The target is a thioesterase family protein from Gammaproteobacteria.

Target sequence: MPNALTIPEQFRGPPSSGNGGYVAGAIAEQFPKRPDAGAHTGIQVTLRAPIPLDTPMQLDCSDESHLRLTLGDTLIAEAEPADLDLDVPRAPSFAAALAARPASPALQPGLNTLVPGGLGFHPVCVCCGADVPEGLGLRVFAAPVPGFDGVAAAWQADPRFADADGNLPERLVWTALDCPGQFAYYAAGIRTGLLGRMTARVLRPVPADAEYVVIGWRIGIERKKHFAGTALVDADGTVCALAHQTWIGRMD

Starting binder sequence: MNEVLQAYLKAMGLMGGLPFKELSDEDKEEFKKYAKIVLSSDDEKVKKMFFEHVKMFGDDPEEIIKLL

Predicted complex (target, then binder):
């Protein structure tokens, strides 16, 4: 019997659709654990349509190497194992990222509008939305940091997101890794559009209320595809999770 | 299953977060097919979603309607 998946409005990115990282993480959680998986094996999720909110969708898990999320005959997203061998840049310190936070585009009046004018992020987004209260949004406010070729967010997850073990659920780790990639392009004066693909690895548990730095950096551009990396890094400089992303961007 | 919602999702999937003018001619024609289903419907919620989505990525809904 196929699994049902419903994305609550709380986990939106744009006003009327789900956050890409959240739905990607929700699908990725359904893959079987593989103790003998390769050292660089992650899950690749491709987003094919806007993600309906508060609407039950069907997740077909009959092929354990290729999961498909559908609404009726419309393919919403699909996922498969994929190699992810990505060099993660050294993150700025938590203190440096915290000092940079006021300059985050997420916190600038007029830049976090519902009609983006080419910005591509939203004030109601579960990841980066400044209008979402603590305990309801992750509030990942990535900003340029002096000396770092990318963006960083000093971040502590609200303990209300923690599971019974005190850790951030994997789908919320994926959620935190979403928007910083787009912010990395914005900081370079390059506009993007929607997240088309996210390939991620969650390497270790992420205790809530610990101090992290979420980083985003540009990898390269191929026509309209804008490739980004994101990572969640702890206070010791250990990478807890990393992602490669494809943002479908504008050439303006 | 809601046919109008299905048409909305298929139309927006073709756009992929890009303005309408940047689509291939084939994709433009397929987009128009689905957009007409949405816009000719009585489903005001889905029509609102359609207009919000087009605006989000820089299109003017009235200009899109003229192209249909």
């Amino acid at each position: 019997m196929p699994n049902a998946l419903t994305i609550p409005e709380q986990f939106r990115g744009p006003p009327s659709s789900g956050n890409g990282g959240y739905v990607a993480g929700a699908i990725a959680e359904q893959f079987p654990k593989r103790p003998d998986a390769g050292a660089h094996t992650g899950i690749q999720v491709t987003l094919r349509a806007p993600i309906p909110l508060d609407t039950p969708m069907q997740l077909d898990c009959s092929d354990e190497s290729h999961l498909r999320l559908t609404l009726g005959d419309t393919l919403i997203a699909e996922a498969e194992p994929a190699d992810l061998d990505l060099d993660v840049p050294r993150a700025p310190s938590f203190a440096a990222a915290l000092a940079a936070r006021p300059a985050s585009p997420a916190l600038q009046p007029g830049l976090n509008t519902l009609v983006p004018g080419g910005l591509g992020f939203h004030p109601v987004c579960v990841c980066c939305g400044a209008d979402v209260p603590e305990g309801l949004g992750l509030r990942v406010f990535a900003a340029p940091v002096p000396g770092f070729d990318g963006v960083a967010a000093a971040w502590q997850a609200d303990p209300r997101f923690a599971d019974a073990d005190g850790n951030l659920p994997e789908r919320l780790v994926w959620t935190a890794l979403d928007c910083p990639g787009q912010f990395a392009y914005y900081a370079a004066g390059i506009r993007t559009g929607l997240l088309g693909r996210m390939t991620a690895r969650v390497l270790r548990p992420v205790p809530a209320d610990a101090e992290y730095v979420v980083i985003g950096w540009r990898i390269g551009i191929e026509r309209k595809k804008h490739f980004a990396g994101t990572a969640l890094v702890d206070a010791d400089g250990t990478v807890c999770a990393l992602a490669h992303q494809t943002w479908i961007g504008r050439m303006d | 299953m809601n046919e109008v919602l299905q048409a909305y999702l298929k139309a927006m999937g073709l756009m992929g977060g890009l303005p309408f003018k940047e689509l291939s001619d084939e994709d433009k024609e397929e987009f128009k097919k689905y957009a007409k289903i949405v816009l000719s419907s009585d489903d005001e919620k889905v029509k609102k979603m359609f207009f919000e989505h087009v605006k989000m990525f820089g299109d003017d809904p009235e200009e899109i309607i003229k192209l249909l």

All structures and effects on binding described here come from computational prediction, not from measurement.

The L5K swap is predicted to weaken binding sharply. Leu5, in the binder's first helix, rests against target Leu71, whereas the lysine variant cannot be placed reliably on the target. A charged side chain is probably a poor partner for this nonpolar spot.

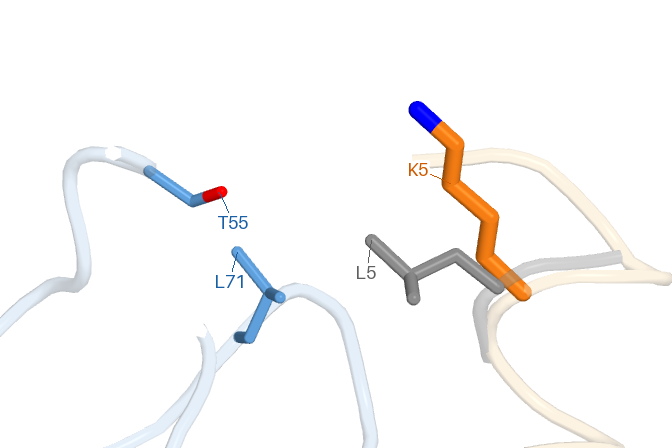
L5K beside target Thr55 and Leu71, with the old side chain in gray, the new one in orange and target residues in blue. The close-ups each come from a single predicted structure, whose polar contacts are dashed; some don't hold up in repeat predictions, and the text doesn't count them.

Together, K10S and F57W are predicted to reduce affinity greatly. In the baseline, Lys10 in the first helix forms a salt bridge with target Asp73 and a hydrogen bond with Thr74, while Phe57 in the third helix lies against target Gly193 and Leu194. Serine is short and uncharged, and tryptophan adds bulk, but the variant's placement is uncertain and the two effects cannot be separated.

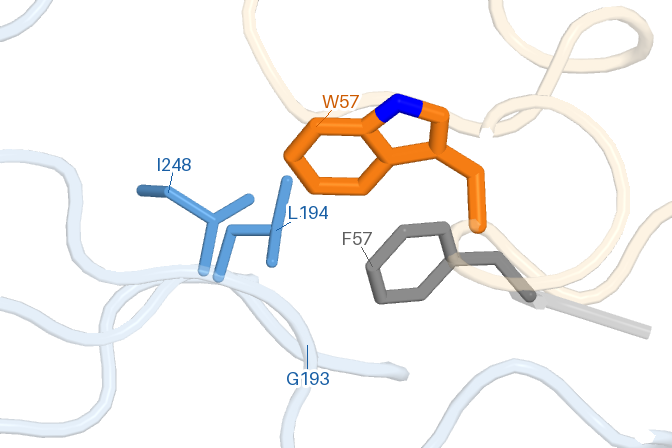
F57W with target Gly193, Leu194 and Ile248.

Applied alone, K10N is predicted to be highly detrimental, and it leaves no dependable binding mode. Asparagine can form hydrogen bonds, but it lacks the reach and positive charge with which lysine likely holds target Asp73.

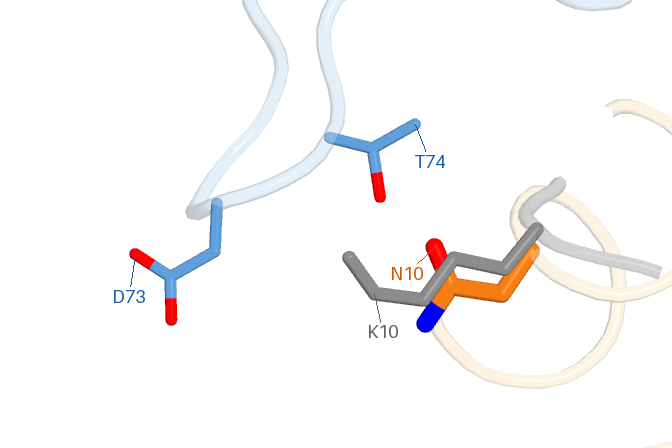
K10N with target Asp73 and Thr74.

One would expect the M49K variant to bind much more weakly than the baseline. Met49, in the binder's third helix, only grazes target Ser16, yet with lysine the binder's position becomes uncertain. So slight a contact does not explain the loss.

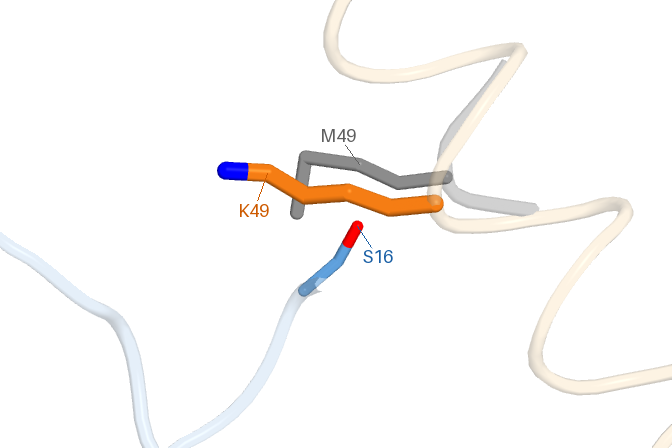
M49K with target Ser16.

Q6H markedly weakens predicted binding. Gln6, in the first helix, hydrogen bonds to target Thr74 and the backbone of Leu71. Histidine may be unable to make suitable bonds here, although no reliable complex emerges to show this.

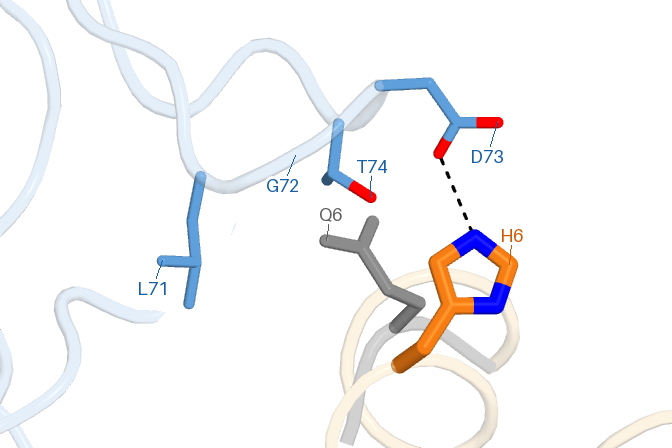
Q6H with target Leu71, Gly72, Asp73 and Thr74.

K55E is predicted to preserve affinity. Lys55, in the third helix, only brushes target Pro116, and glutamate makes no lasting contact, which suggests that charge matters little at this peripheral position. The baseline keeps lysine.

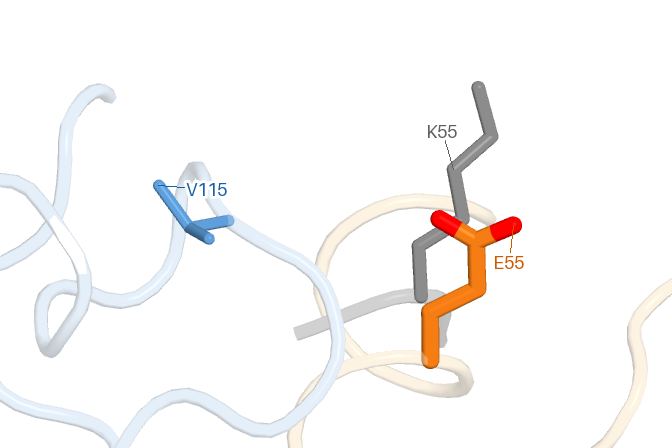
K55E with target Val115.

Applied to this binder, Q6E is predicted to be beneficial. Glu6 keeps the hydrogen bond to target Thr74 and trades the bond to the Leu71 backbone for bonds to the backbone of Asp73 and Thr74. Binder Lys10 also settles against Thr74, while Met1 leaves Leu71. A carboxylate is a good acceptor for backbone amides, which may outweigh the nearby like charge of Asp73. The swap joins the baseline.

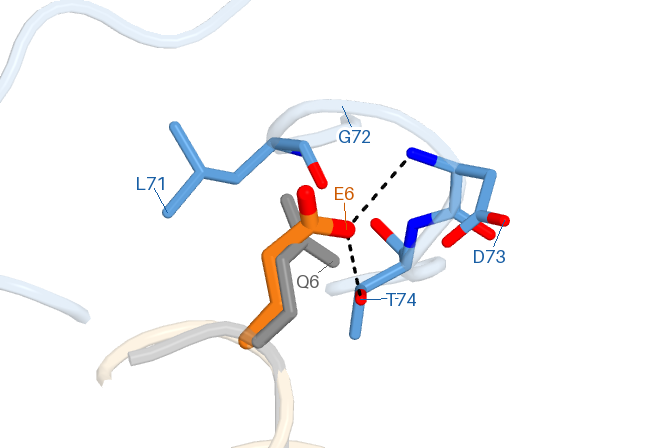
Q6E with target Leu71, Gly72, Asp73 and Thr74.

One would expect the F57M variant to bind more tightly. Methionine retains the contact with target Leu194 but gives up the one with Gly193, and binder Tyr8 comes to rest on target Pro50. A flexible nonpolar chain may fit beside Leu194 more easily than a rigid ring. Met57 is carried forward.

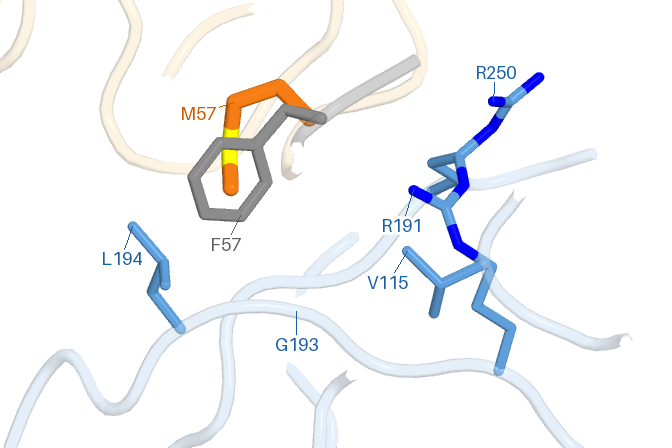
F57M with target Val115, Arg191, Gly193, Leu194 and Arg250.

The paired swaps M12G and G13A, in the first helix, improve predicted binding. Met12 leans on target Pro50, which Gly12 hardly reaches, while Ala13 turns the glancing contacts of Gly13 into a firm one with target Ala49. Binder Met1 gains contact with target Leu71 and Gly72, Leu9 meets Leu71, and His53 leaves Pro50. The helix appears to seat differently, though this variant cannot assign the gain to either swap. Both enter the baseline.

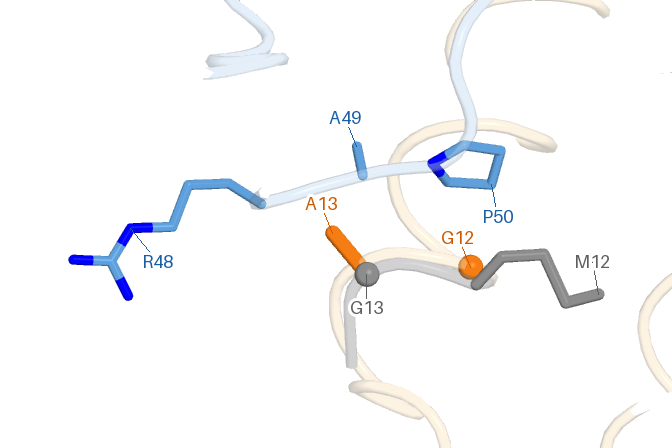
M12G and G13A with target Arg48, Ala49 and Pro50.

K10I combined with G17L is predicted to reduce affinity severely, and the complex is poorly defined. Isoleucine cannot make the polar bonds of Lys10 to target Asp73 and Thr74, while leucine adds bulk to a binder loop where Gly17 skims target Leu194 and Ile248. Given K10N, losing the lysine could suffice, so the effect of G17L is unknown.

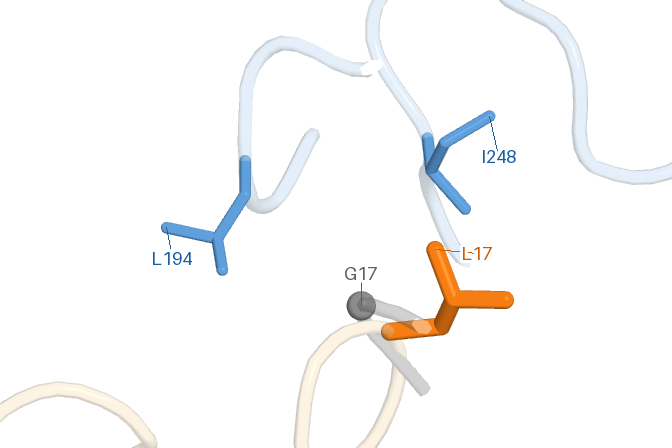
G17L with target Leu194 and Ile248.

E6W is predicted to be roughly neutral. Tryptophan hydrogen bonds to target Asp73 and removes the like-charge pairing, but loses the bond to Thr74. Binder Leu9 moves from target Pro50 to Thr74, Lys10 gains a bond to the Asp73 backbone, and Met1 and Leu5 lose contacts with Gly72 and Leu71, respectively. These changes seem to cancel, and Glu6 stays. Since this large ring is tolerated, bulk alone is unlikely to explain the histidine result.

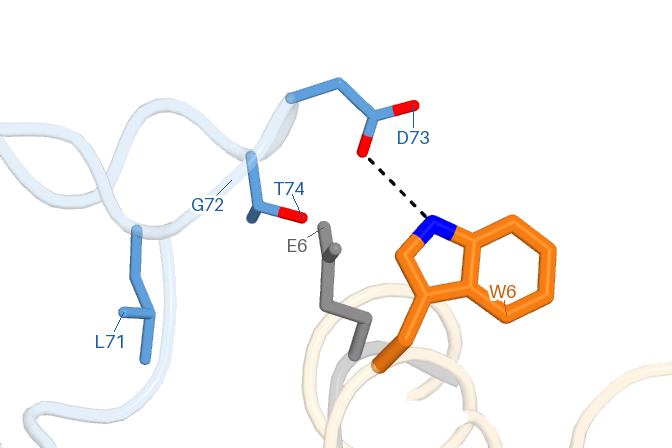
E6W with target Leu71, Gly72, Asp73 and Thr74.

One would expect the A13G variant to bind about as tightly as the baseline. Glycine loosens the contact with target Ala49 and binder Leu9 leaves target Ile76, but Glu6 and Lys10 gain contacts along the target's Gly72 to Thr74 stretch. Ala13 is retained, although its dispensability suggests that the earlier paired gain comes mainly from removing Met12.

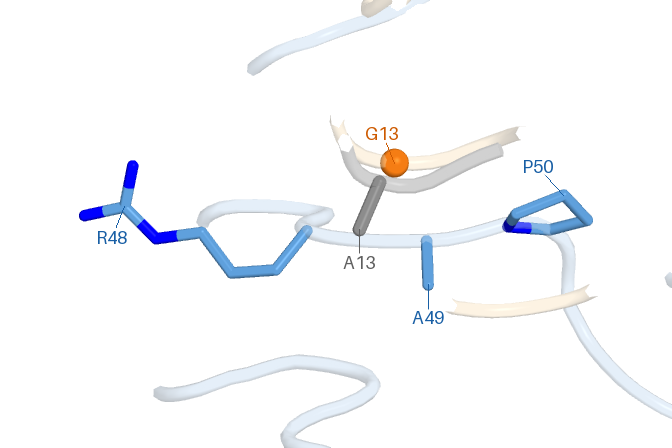
A13G with target Arg48, Ala49 and Pro50.

M56S weakens predicted binding. Met56, in the third helix, lies against target Pro14 and His122, whereas serine makes no consistent contact. The short, polar side chain presumably leaves these two rings uncovered.

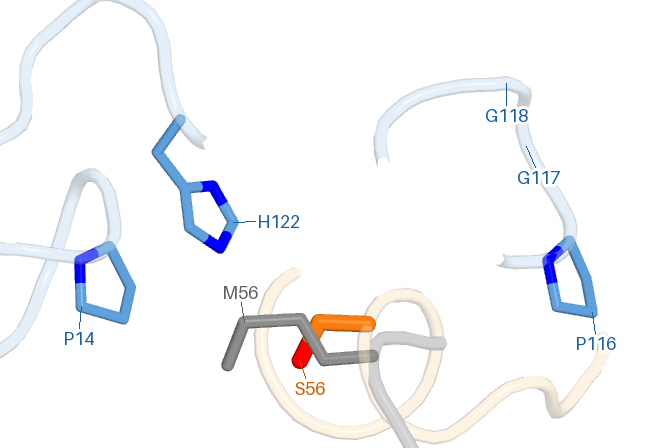
M56S with target Pro14, Pro116, Gly117, Gly118 and His122.

G12A is predicted to leave affinity essentially unchanged. The added methyl group meets target Pro50, but binder Leu9 loses target Leu71 and Ile76, and Ala13 loses Ala49. Either small residue appears to suit position 12, and the baseline keeps glycine.

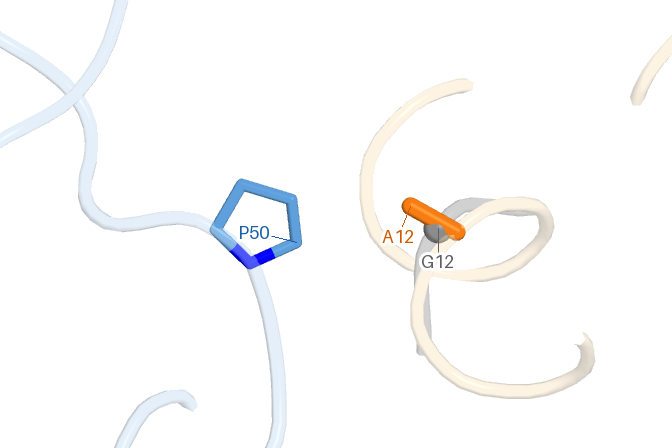
G12A with target Pro50.

K10Y is predicted to be strongly detrimental. Tyrosine makes no steady contact in place of the lysine's bonds to target Asp73 and Thr74, and the binder shifts. Its His53 regains target Pro50, but Met1, Leu5 and Glu6 lose their links to Gly72, Leu71 and Thr74, respectively. As with the other replacements here, the missing salt bridge is a likely cause.

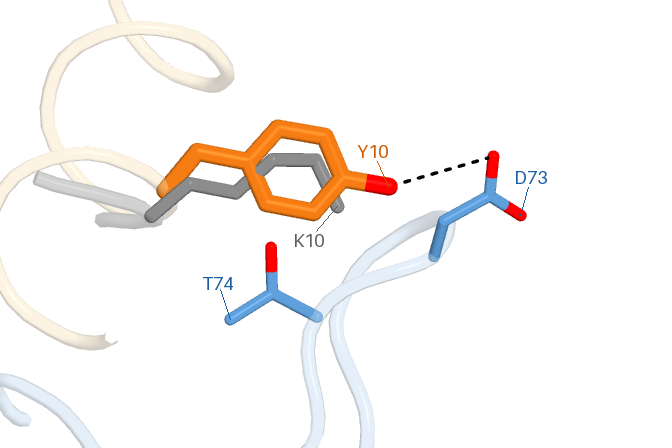
K10Y with target Asp73 and Thr74.

One would expect the Y8E variant to bind more weakly. Tyr8, in the first helix, covers target Pro50, and glutamate makes no lasting contact. Binder Glu6 and Lys10 gain contacts at target Leu71 and Thr74, but Leu9 leaves Leu71 and Ile76, and Met1 leaves Gly72. An aromatic face probably suits the proline ring better than a carboxylate does.

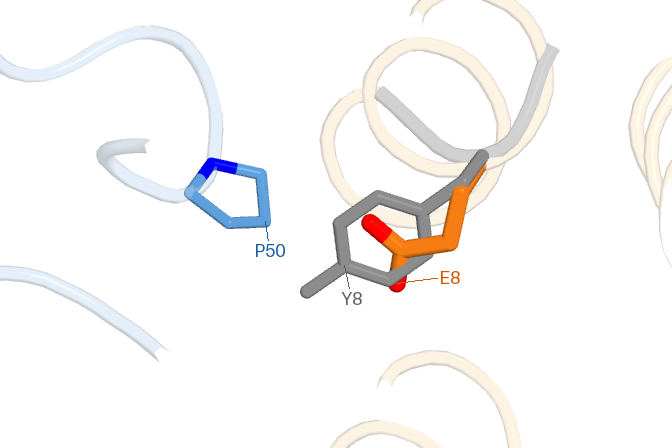
Y8E with target Pro50.

G16A together with Y34N greatly weakens predicted binding. In the binder's loop, Gly16 grazes target Ile248, while alanine grazes Arg48 instead. Position 34, in the second helix, has no stable target contact with either residue. Binder Leu9 and His53 gain contacts, but Met1, Leu5 and Glu6 lose links to the target's Leu71 to Asp73 stretch. An altered loop shape or a disturbed binder fold could be responsible, and neither swap is isolated.

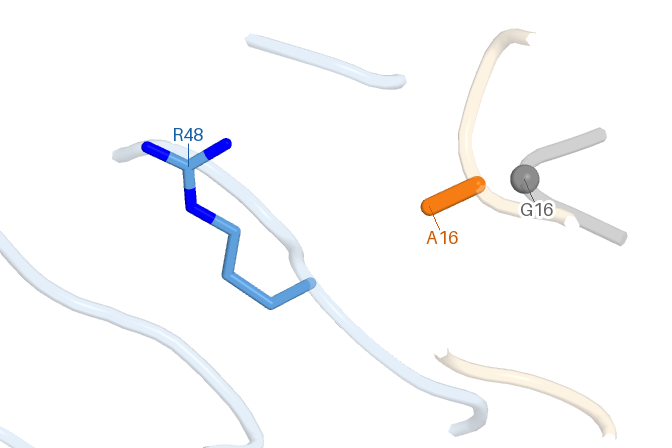
G16A with target Arg48.

The best design carries Q6E, M12G, G13A and F57M. It has a confidently modelled interface and is predicted to bind far better than the starting binder.

Final binder sequence: MNEVLEAYLKAGALMGGLPFKELSDEDKEEFKKYAKIVLSSDDEKVKKMFFEHVKMMGDDPEEIIKLL

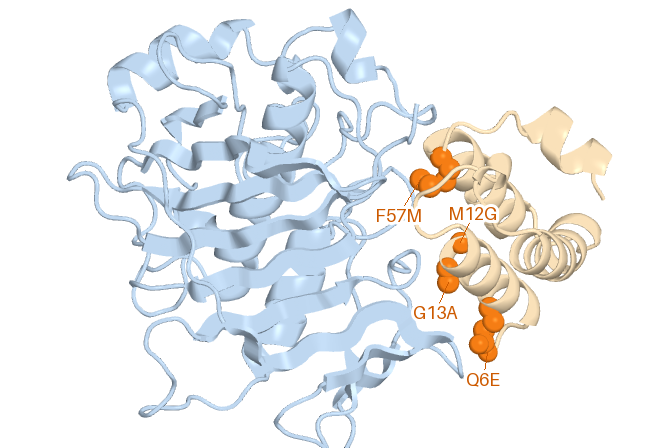
The final complex, with the target in pale blue, the binder in pale orange and side chains that differ from the start as orange spheres.

For this target, the predictions favor a first helix that combines nonpolar packing with a polar anchor. Binder Leu5 covers target Leu71, Tyr8 covers Pro50, and Leu9 spans Pro50, Pro52, Leu71 and Ile76, although Leu9 itself is untested. Binder Lys10 pairs with target Asp73 and Thr74, and every variant lacking it fares much worse. Beside it, position 6 favors glutamate or tryptophan, both of which hydrogen bond to Asp73, while positions 12 and 13 accept glycine or alanine.

On the third helix, the predictions favor methionine at position 56 against target Pro14 and His122, at 57 against Leu194, and at 49 beside Ser16. Position 55 tolerates either charge. Binder Glu52, bonded to target Ser16, and Leu18, against Lys224 and Ile248, also contribute contacts but are untested. The predictions disfavor lysine at 5 or 49, histidine at 6, glutamate at 8, serine at 56, the G16A and Y34N combination, and each tested replacement of Lys10.